The starting design is a 126-residue nanobody directed at an ArnR1-like winged helix-turn-helix domain-containing protein from a Candidatus Aenigmatarchaeota archaeon.

Target sequence: MSRIPKESIYILRKLYTWNRIGNKYINVHYVFRAFPKRLRNKKLFKEWVNELVKLELVLLHKNGECISLNKHKLGEIESLIYS

Starting nanobody: QVQLVESGGGLVQAGGSLRLSCAVSGRVSNINRMGWFRQAPGKEREFVATINWSDGSTLYADSVKGRFTISRDTAKNMVFLQMNSLKIEDTALYYCAVILFAFDDDVGSVSAYTYWGQGTQVTVSS

Folding the sequences together gives this model.
């Protein structure tokens, strides 16, 4: 079993599919709005993003308003997405 | 990876002043906002003040407006809380906190803040 919540993996998958890697960042609200309505909880979303940042899988941009995938962690990200 | 260390707490008589400091260390490249919270014995952690890192705008809890001033030094990655006209009710453990990830603008909520310090004790005596 993955230690990372399924919803955190969903964030990685969206960023990966949208090619938001390295300096190709996106406003976090677009990622939040891509969740199914049943999963749109602001408190949980913050927790999921914070964990990905602590793991260095996701990078923050524009004073933390935008995110992207860490290009140096793509192997680990792909492993999480396709497992 | 990010550590916050508070200092400047202590014992002070009512009506007195204290200045708290908080230093942010580690890999810090995207500070959105820093704030101060406090927790008195038997009570929940409550918002005190917060400052926007980029433009310096501030927000205060009603209970401290006019008495407390939050400020920042972006070059040193430090935030400060000047506490004047201290009251016995201000006795609490004071926490420094940072928002790195900017989402929802409820900046008075504990859940908005990513990293926390261990706290510095402020005790106000009569």
């Amino acid at each position: 079993m993955s230690r990372i919540p399924k919803e955190s993996i969903y964030i990685l998958r969206k960023l990966y599919t949208w090619n938001r890697i390295g300096n190709k960042y996106i406003n976090v609200h677009y990622v939040f709005r891509a969740f199914p309505k049943r999963l749109r909880n602001k408190k949980l979303f913050k927790e999921w993003v914070n964990e990905l940042v602590k793991l260095e899988l996701v990078l923050l941009h524009k004073n933390g308003e935008c995110i992207s995938l860490n290009k140096h962690k793509l192997g680990e990200i792909e492993s999480l997405i396709y497992s | 990876q990010v550590q916050l260390v508070e200092s400047g707490g202590g014992l002070v008589q009512a009506g007195g002043s204290l200045r708290l400091s908080c230093a942010v260390s580690g890999r810090v490249s995207n500070i959105n906002r820093m704030g101060w919270f406090r927790q008195a014995p038997g009570k929940e952690r409550e918002f005190v003040a917060t400052i926007n890192w980029s433009d310096g705008s501030t927000l205060y809890a009603d209970s401290v407006k006019g008495r407390f001033t939050i400020s920042r030094d972006t070059a040193k990655n430090m935030v400060f809380l000047q506490m004047n006209s201290l009251k016995i009710e201000d006795t609490a453990l004071y926490y420094c906190a940072v928002i790195l990830f900017a989402f929802d603008d409820d900046v008075g909520s504990v859940s908005a803040y990513t990293y926390w310090g261990q706290g510095t004790q402020v005790t106000v005596s009569s």

All structures and binding outcomes here are predicted, and none has been measured. Residues are numbered sequentially along each chain, without an antibody numbering scheme.

The nanobody sits on the target mainly through CDR3. Its F101 lies against target V28, F45, K46, V49 and L60, and its F103 against target V28, H29, F32, K42 and F45, a largely helical surface. Between them, binder A102 makes a backbone-to-backbone hydrogen bond with target G64. Binder D104, T114 and Y115 meet target K42, N50 and K54, respectively. From CDR1, N30 hydrogen-bonds to the target backbone at L60, and N32 does so at N63. Each variant is built on and compared with the incumbent, the best design up to that point.

## Variant 1: F103V

With F103V in CDR3, predicted affinity falls sharply. The phenylalanine reaches target V28, H29, F32, K42 and F45, whereas the valine variant has no reliable bound structure. A short, branched side chain probably cannot cover the same surface.

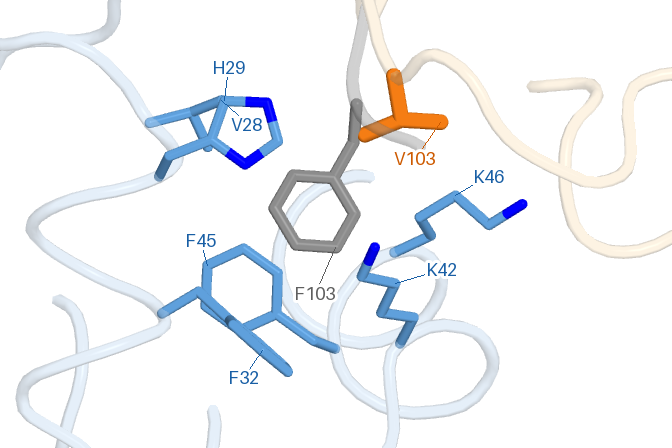
F103V is shown with the old side chain in gray, the new in orange, and target V28, H29, F32, K42, F45 and K46 in blue. The close-ups each come from a single predicted structure, whose polar contacts are dashed; the description keeps to bonds found in a majority of the models.

## Variant 2: S54H/F103E/D104E

Combining S54H in CDR2 with F103E/D104E in CDR3 is expected to reduce affinity greatly. Beforehand, binder S54 only grazes target N63, F103 fills its largely hydrophobic patch, and D104 rests against target K42. The new contacts are uncertain. Burying a carboxylate at 103 is a plausible cost, though the changes are not separated.

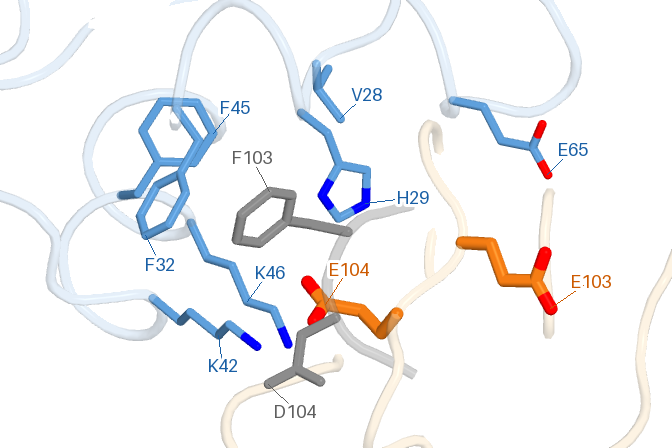
F103E/D104E is overlaid on the earlier design's pose, near target H29, F32, K42 and F45.

## Variant 3: N32V

Predicted affinity falls with N32V in CDR1. Valine has no polar side-chain group to replace the asparagine's hydrogen bond to the backbone of target N63. That may account for the loss, although the variant cannot be placed with confidence.

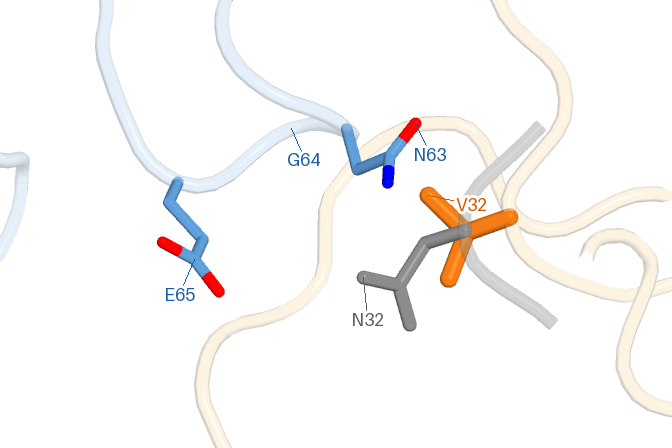
N32V appears beside target N63, G64 and E65.

## Variant 4: A112L

A112L in CDR3 brings a large fall in predicted affinity. The alanine makes only glancing contact with target K46, and the leucine variant yields no dependable pose. There may be too little room here for a bulky side chain.

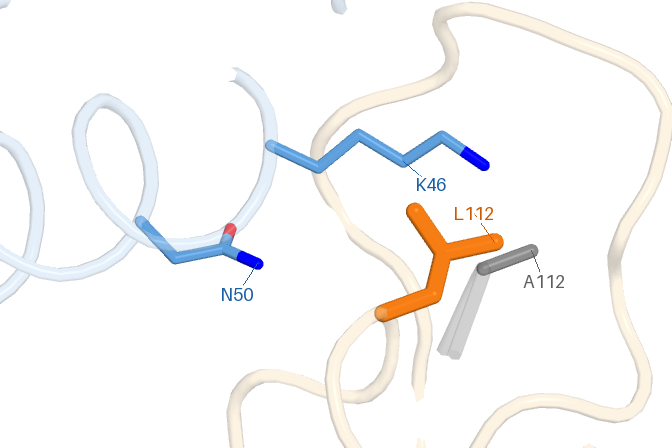
A112L is drawn with target K46 and N50.

## Variant 5: F101S

The CDR3 change F101S is expected to reduce affinity substantially. The original ring lies among target V28, F45, K46, V49 and L60. No trustworthy complex emerges with serine, which is probably too small and polar for this mostly nonpolar surface.

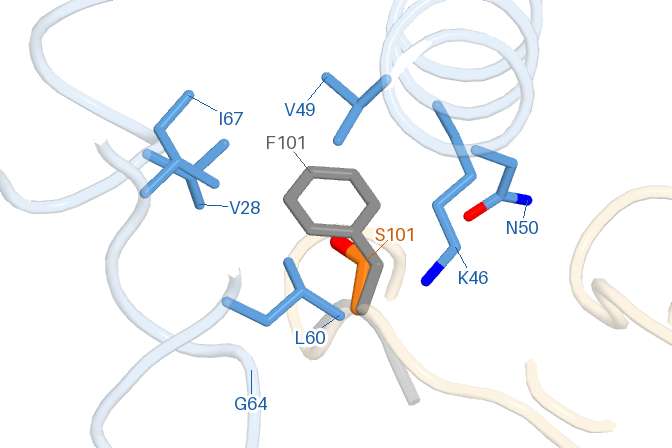
F101S is shown among target V28, K46, V49, N50 and L60.

## Variant 6: N32I/A102V/D104L

When N32I in CDR1 joins A102V/D104L in CDR3, predicted affinity falls. The original residues hydrogen-bond to target N63 and G64 and touch target K42, respectively, while their replacements have no reliable placement. Losing the binder's N32 amide could contribute, given N32V, as could removing an acid beside a target lysine.

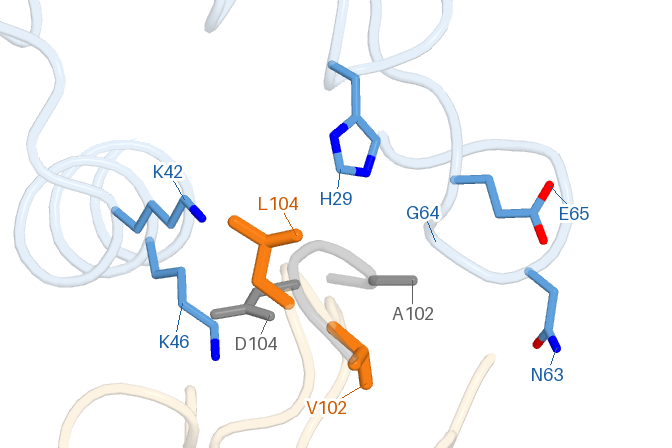
A102V/D104L appears with target H29, K42, K46, G64 and E65.

## Variant 7: F101P/F103Y/T114V

Predicted affinity falls steeply for F101P/F103Y/T114V, all in CDR3. The changes alter both phenylalanines facing target V28 and F45, along with the threonine against target N50, and leave the binding mode unresolved. Proline removes an aromatic ring and restricts the backbone, but it cannot be singled out as the cause.

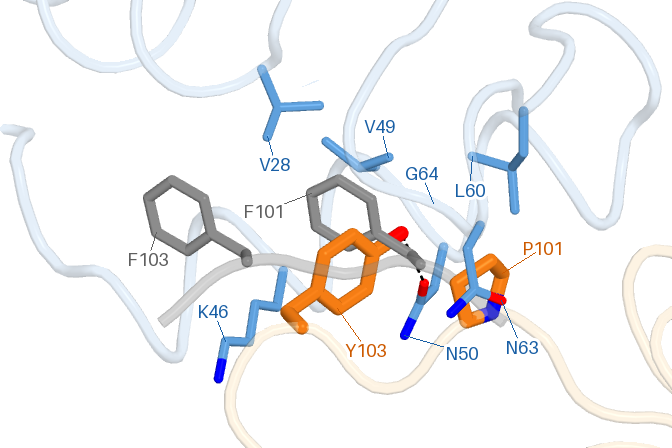
F101P/F103Y is drawn near target V28, K46, V49 and L60.

## Variant 8: F103N

F103N is expected to reduce affinity by a wide margin. A small amide replaces the ring that meets target V28, F32 and F45, and no convincing pose results. Together with F103V, this suggests that the site needs both size and nonpolar character. The starting design remains the incumbent.

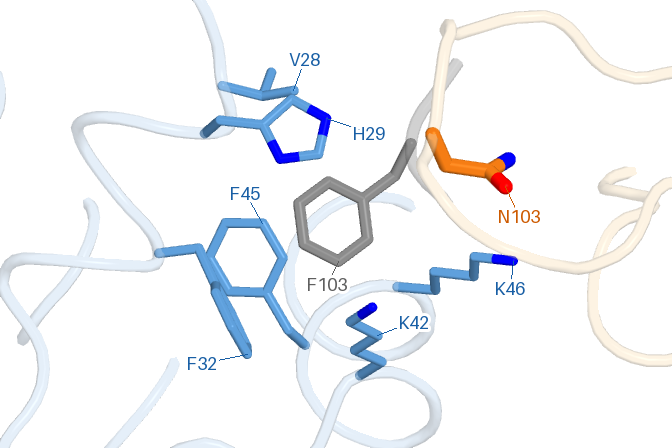
F103N is superimposed on the earlier design's pose, with target V28, H29, F32 and F45.

## Variant 9: A102Y

With A102Y in CDR3, predicted affinity rises. The backbone hydrogen bond to target G64 survives, and the tyrosine also lies against target E65, on a strand. Elsewhere, binder R27 gains contact with target E56 and binder D105 with target K46, while binder F101 loses target F45. The larger side chain probably helps by covering surface that alanine cannot reach. A102Y is carried forward.

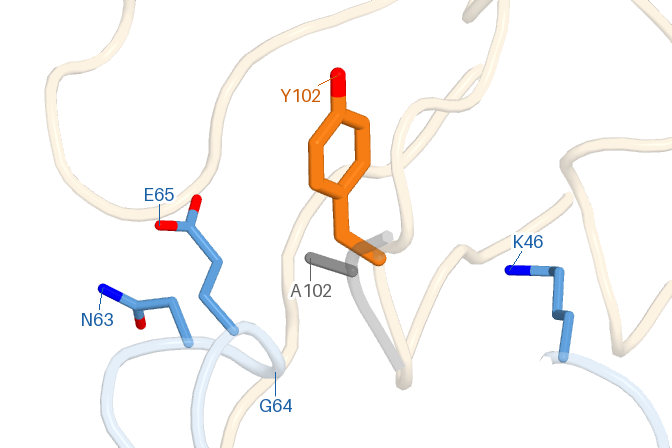
A102Y is shown beside target K46, N63, G64 and E65.

## Variant 10: N32L

Introducing N32L into CDR1 is expected to reduce affinity. Asparagine hydrogen-bonds to the backbone of target N63, while leucine merely brushes that residue. Binder N30 also loses its hold on target L60, and gains elsewhere, including a hydrogen bond from binder Q1 to target E56, apparently do not compensate. As with valine, a nonpolar side chain seems poorly suited to this backbone site.

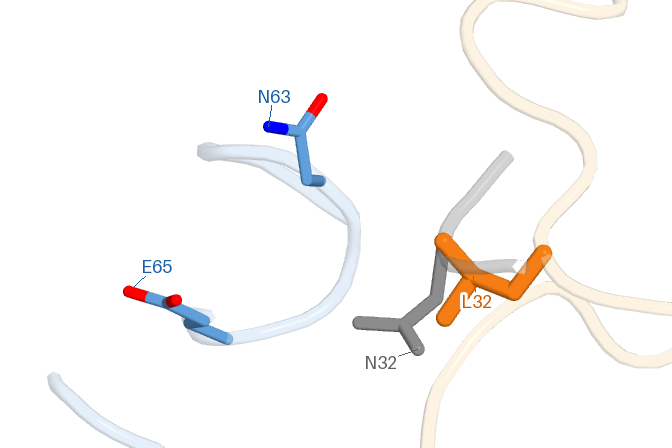
N32L appears with target N63 and E65.

## Variant 11: F103Y

On its own, F103Y makes predicted affinity fall sharply. Tyrosine keeps the ring's contacts with target V28, H29, F32, K42 and F45 and even adds a hydrogen bond to H29, so the local contacts do not explain the result. The hydroxyl may be costly to bury or may shift the binder, whose R27 loses a salt bridge with target E56 and whose N30 loses contact with target H61.

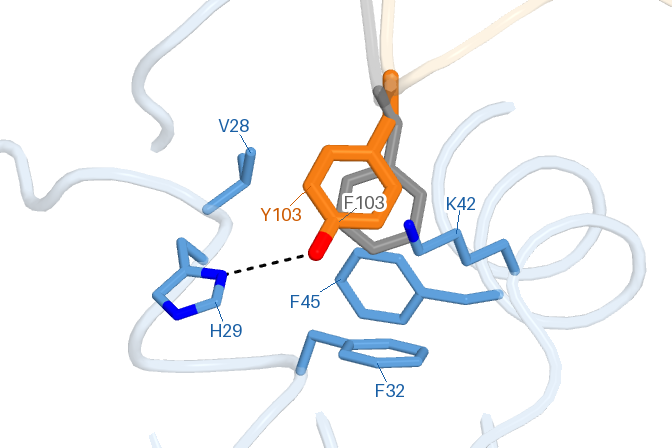
F103Y is drawn among target V28, H29, F32, K42 and F45.

## Variant 12: A112S

A112S is expected to enhance affinity. Where alanine scarcely reaches target K46, serine hydrogen-bonds to it. Binder F103 and D104 also gain contact with that lysine, and F103 adds a backbone hydrogen bond to target H29, although binder R27 and N30 let go of target E56 and L60. Unlike leucine, serine plausibly offers the lysine a partner without crowding it. The incumbent now carries A102Y/A112S.

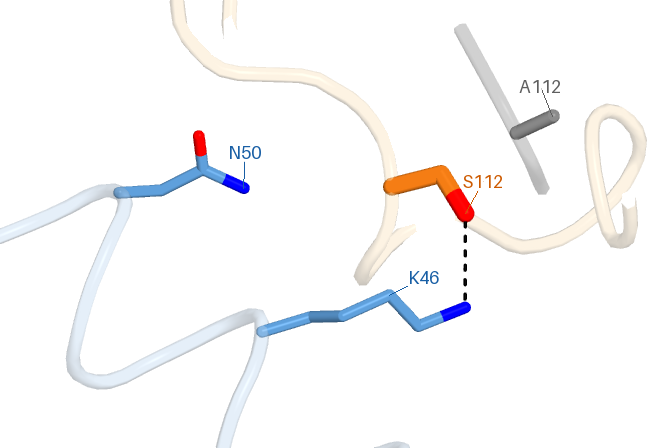
A112S is shown next to target K46 and N50.

## Variant 13: N30R/F101L/S109D

Predicted affinity rises strongly with N30R/F101L/S109D. In CDR1, R30 lies against target N63 and hydrogen-bonds to it, where asparagine had only skimmed it. In CDR3, D109 forms a salt bridge with target K43, where serine had no stable partner. Binder L101 keeps target V28, V49, N50 and L60 but gives up K46, and binder D106 loses its salt bridge to that lysine.

The new polar contacts may drive the gain while leucine preserves enough hydrophobic packing, but no variant isolates these effects. All three changes pass into the incumbent.

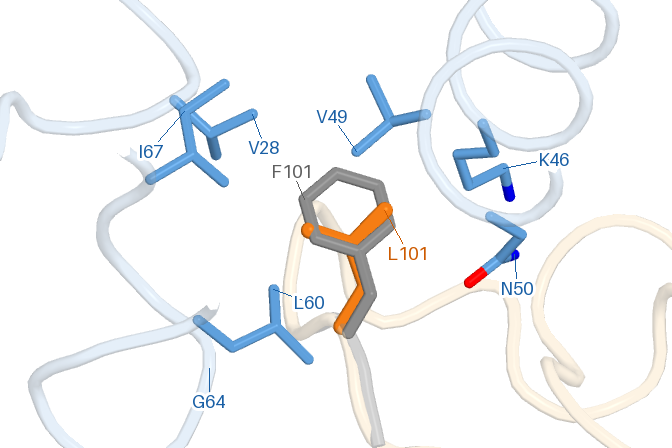
F101L appears among target V28, K46, V49, N50 and L60.

## Variant 14: L101V/F103Y/S112Y

The CDR3 combination L101V/F103Y/S112Y is expected to reduce affinity severely. It shortens the side chain facing target V49 and L60, adds a hydroxyl to the ring near target H29, and puts bulk where serine bonds to target K46. The resulting pose is uncertain. F103Y was already very costly alone, so little can be concluded about its companions.

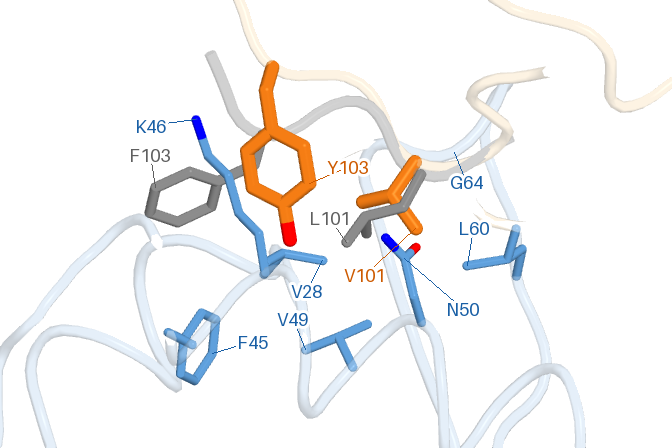
L101V/F103Y is drawn with target V28, F45, K46, V49 and L60.

## Variant 15: Y115W

Y115W in CDR3 leaves predicted affinity about the same. Tryptophan rests against target K54 as tyrosine does, and binder T114 picks up contact there too. Either ring seems able to cover the lysine's hydrocarbon stem. The incumbent keeps Y115.

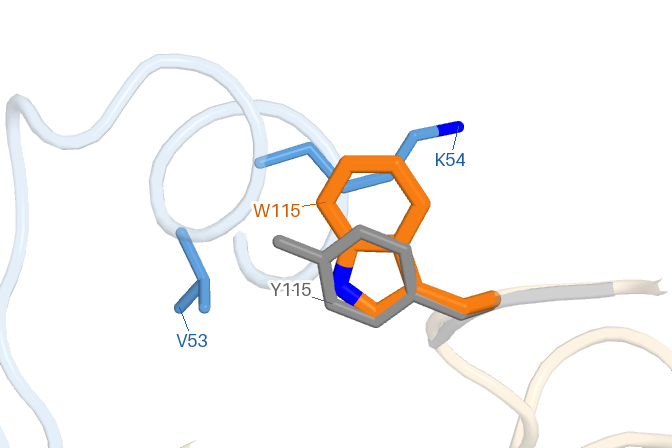
Y115W is shown beside target V53 and K54.

## Variant 16: Y115K

With Y115K, predicted affinity falls a long way. The ring against target K54 is gone, and the complex can no longer be modelled confidently. Lost packing and repulsion between the lysines are both reasonable explanations.

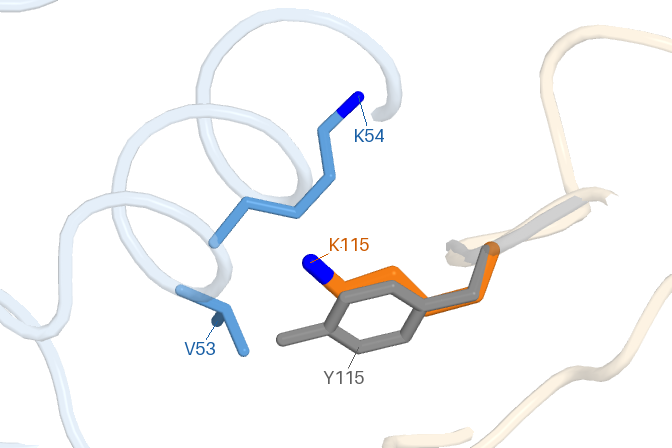
Y115K is laid over the earlier design's pose, beside target V53 and K54.

## Variant 17: N52D/Y102G/T114V

A large fall in predicted affinity follows N52D/Y102G/T114V. Binder position 52, in CDR2, has no lasting target contact before or after. Binder G102 retains the backbone bond to target G64 but loses target E65, and binder V114 touches target N50 and K54 without threonine's hydrogen bond to N50. Binder L101 also trades target N50 and L60 for K46. A more flexible loop and the missing hydrogen bond may both contribute.

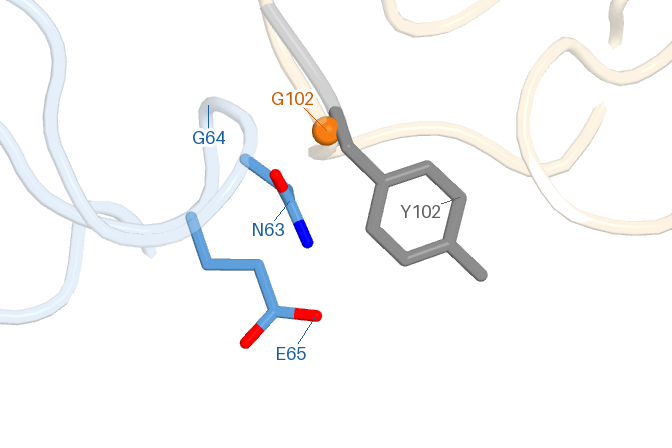
Y102G appears with target N63, G64 and E65.

## Variant 18: Y102R

Predicted affinity is essentially unchanged by Y102R. Arginine preserves the backbone bond to target G64, lies along target G64 and E65, and adds a salt bridge to E65. Meanwhile, binder L101 gains target K46 but loses N50 and L60, which may offset the new charge pair. The incumbent retains Y102.

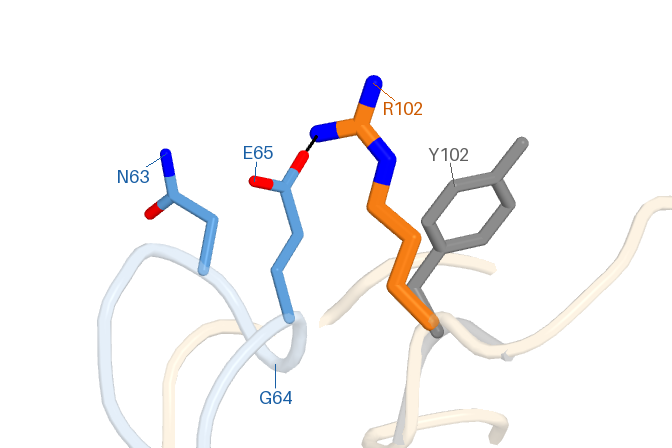
Y102R is drawn beside target N63, G64 and E65.

## Variant 19: S111T

S111T in CDR3 is expected to leave affinity much as it is. Both residues contact target K43, K46 and E47 and bond through their backbone to target N50, so the extra methyl group appears to add little. Binder Q1 loses contact with target E56, and the change is not kept.

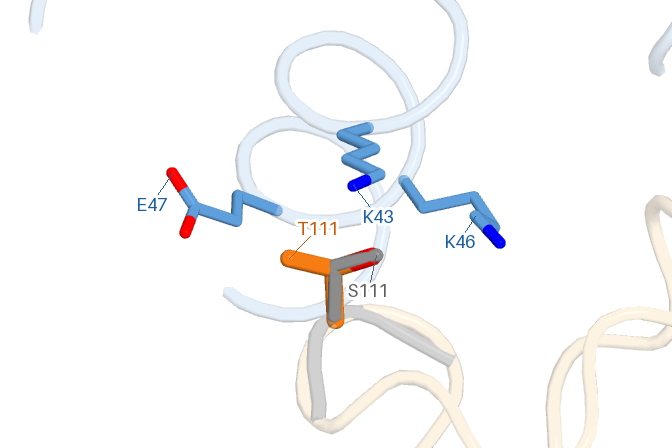
S111T is shown with target K43, K46 and E47.

## The final design and what the target favors

The best design overall is variant 13, which carries N30R/F101L/A102Y/S109D/A112S relative to the start. Its predicted affinity is far higher than the starting design's, and its interface is modelled with confidence.

Final nanobody: QVQLVESGGGLVQAGGSLRLSCAVSGRVSRINRMGWFRQAPGKEREFVATINWSDGSTLYADSVKGRFTISRDTAKNMVFLQMNSLKIEDTALYYCAVILLYFDDDVGDVSSYTYWGQGTQVTVSS

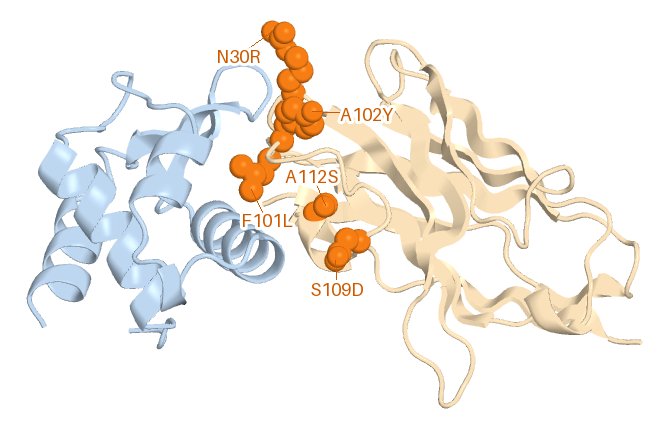
The whole final complex shows the target in pale blue, the binder in pale orange, and the side chains that differ from the start as orange spheres.

The predictions favor a hydrophobic center in CDR3. Binder position 103 calls for phenylalanine against target V28, H29, F32 and F45, and even tyrosine is a poor substitute. Position 101 suits leucine or phenylalanine against target V28, V49 and L60. Between them, position 102 bonds through its backbone to target G64 and does best with a side chain that reaches target E65, either tyrosine or arginine.

Around that center, the predictions favor partners for the target's lysines and asparagines: a small serine at binder 112 for target K46, tyrosine or tryptophan at 115 for target K54, and asparagine at 32 for the backbone of target N63. Binder R30, D109 and T114 meet target N63, K43 and N50, respectively, and look worth keeping, though their support comes only from combined changes. On the binder, the predictions argue against replacing F103, or putting serine at 101, aliphatic residues at 32, bulk at 112 or lysine at 115.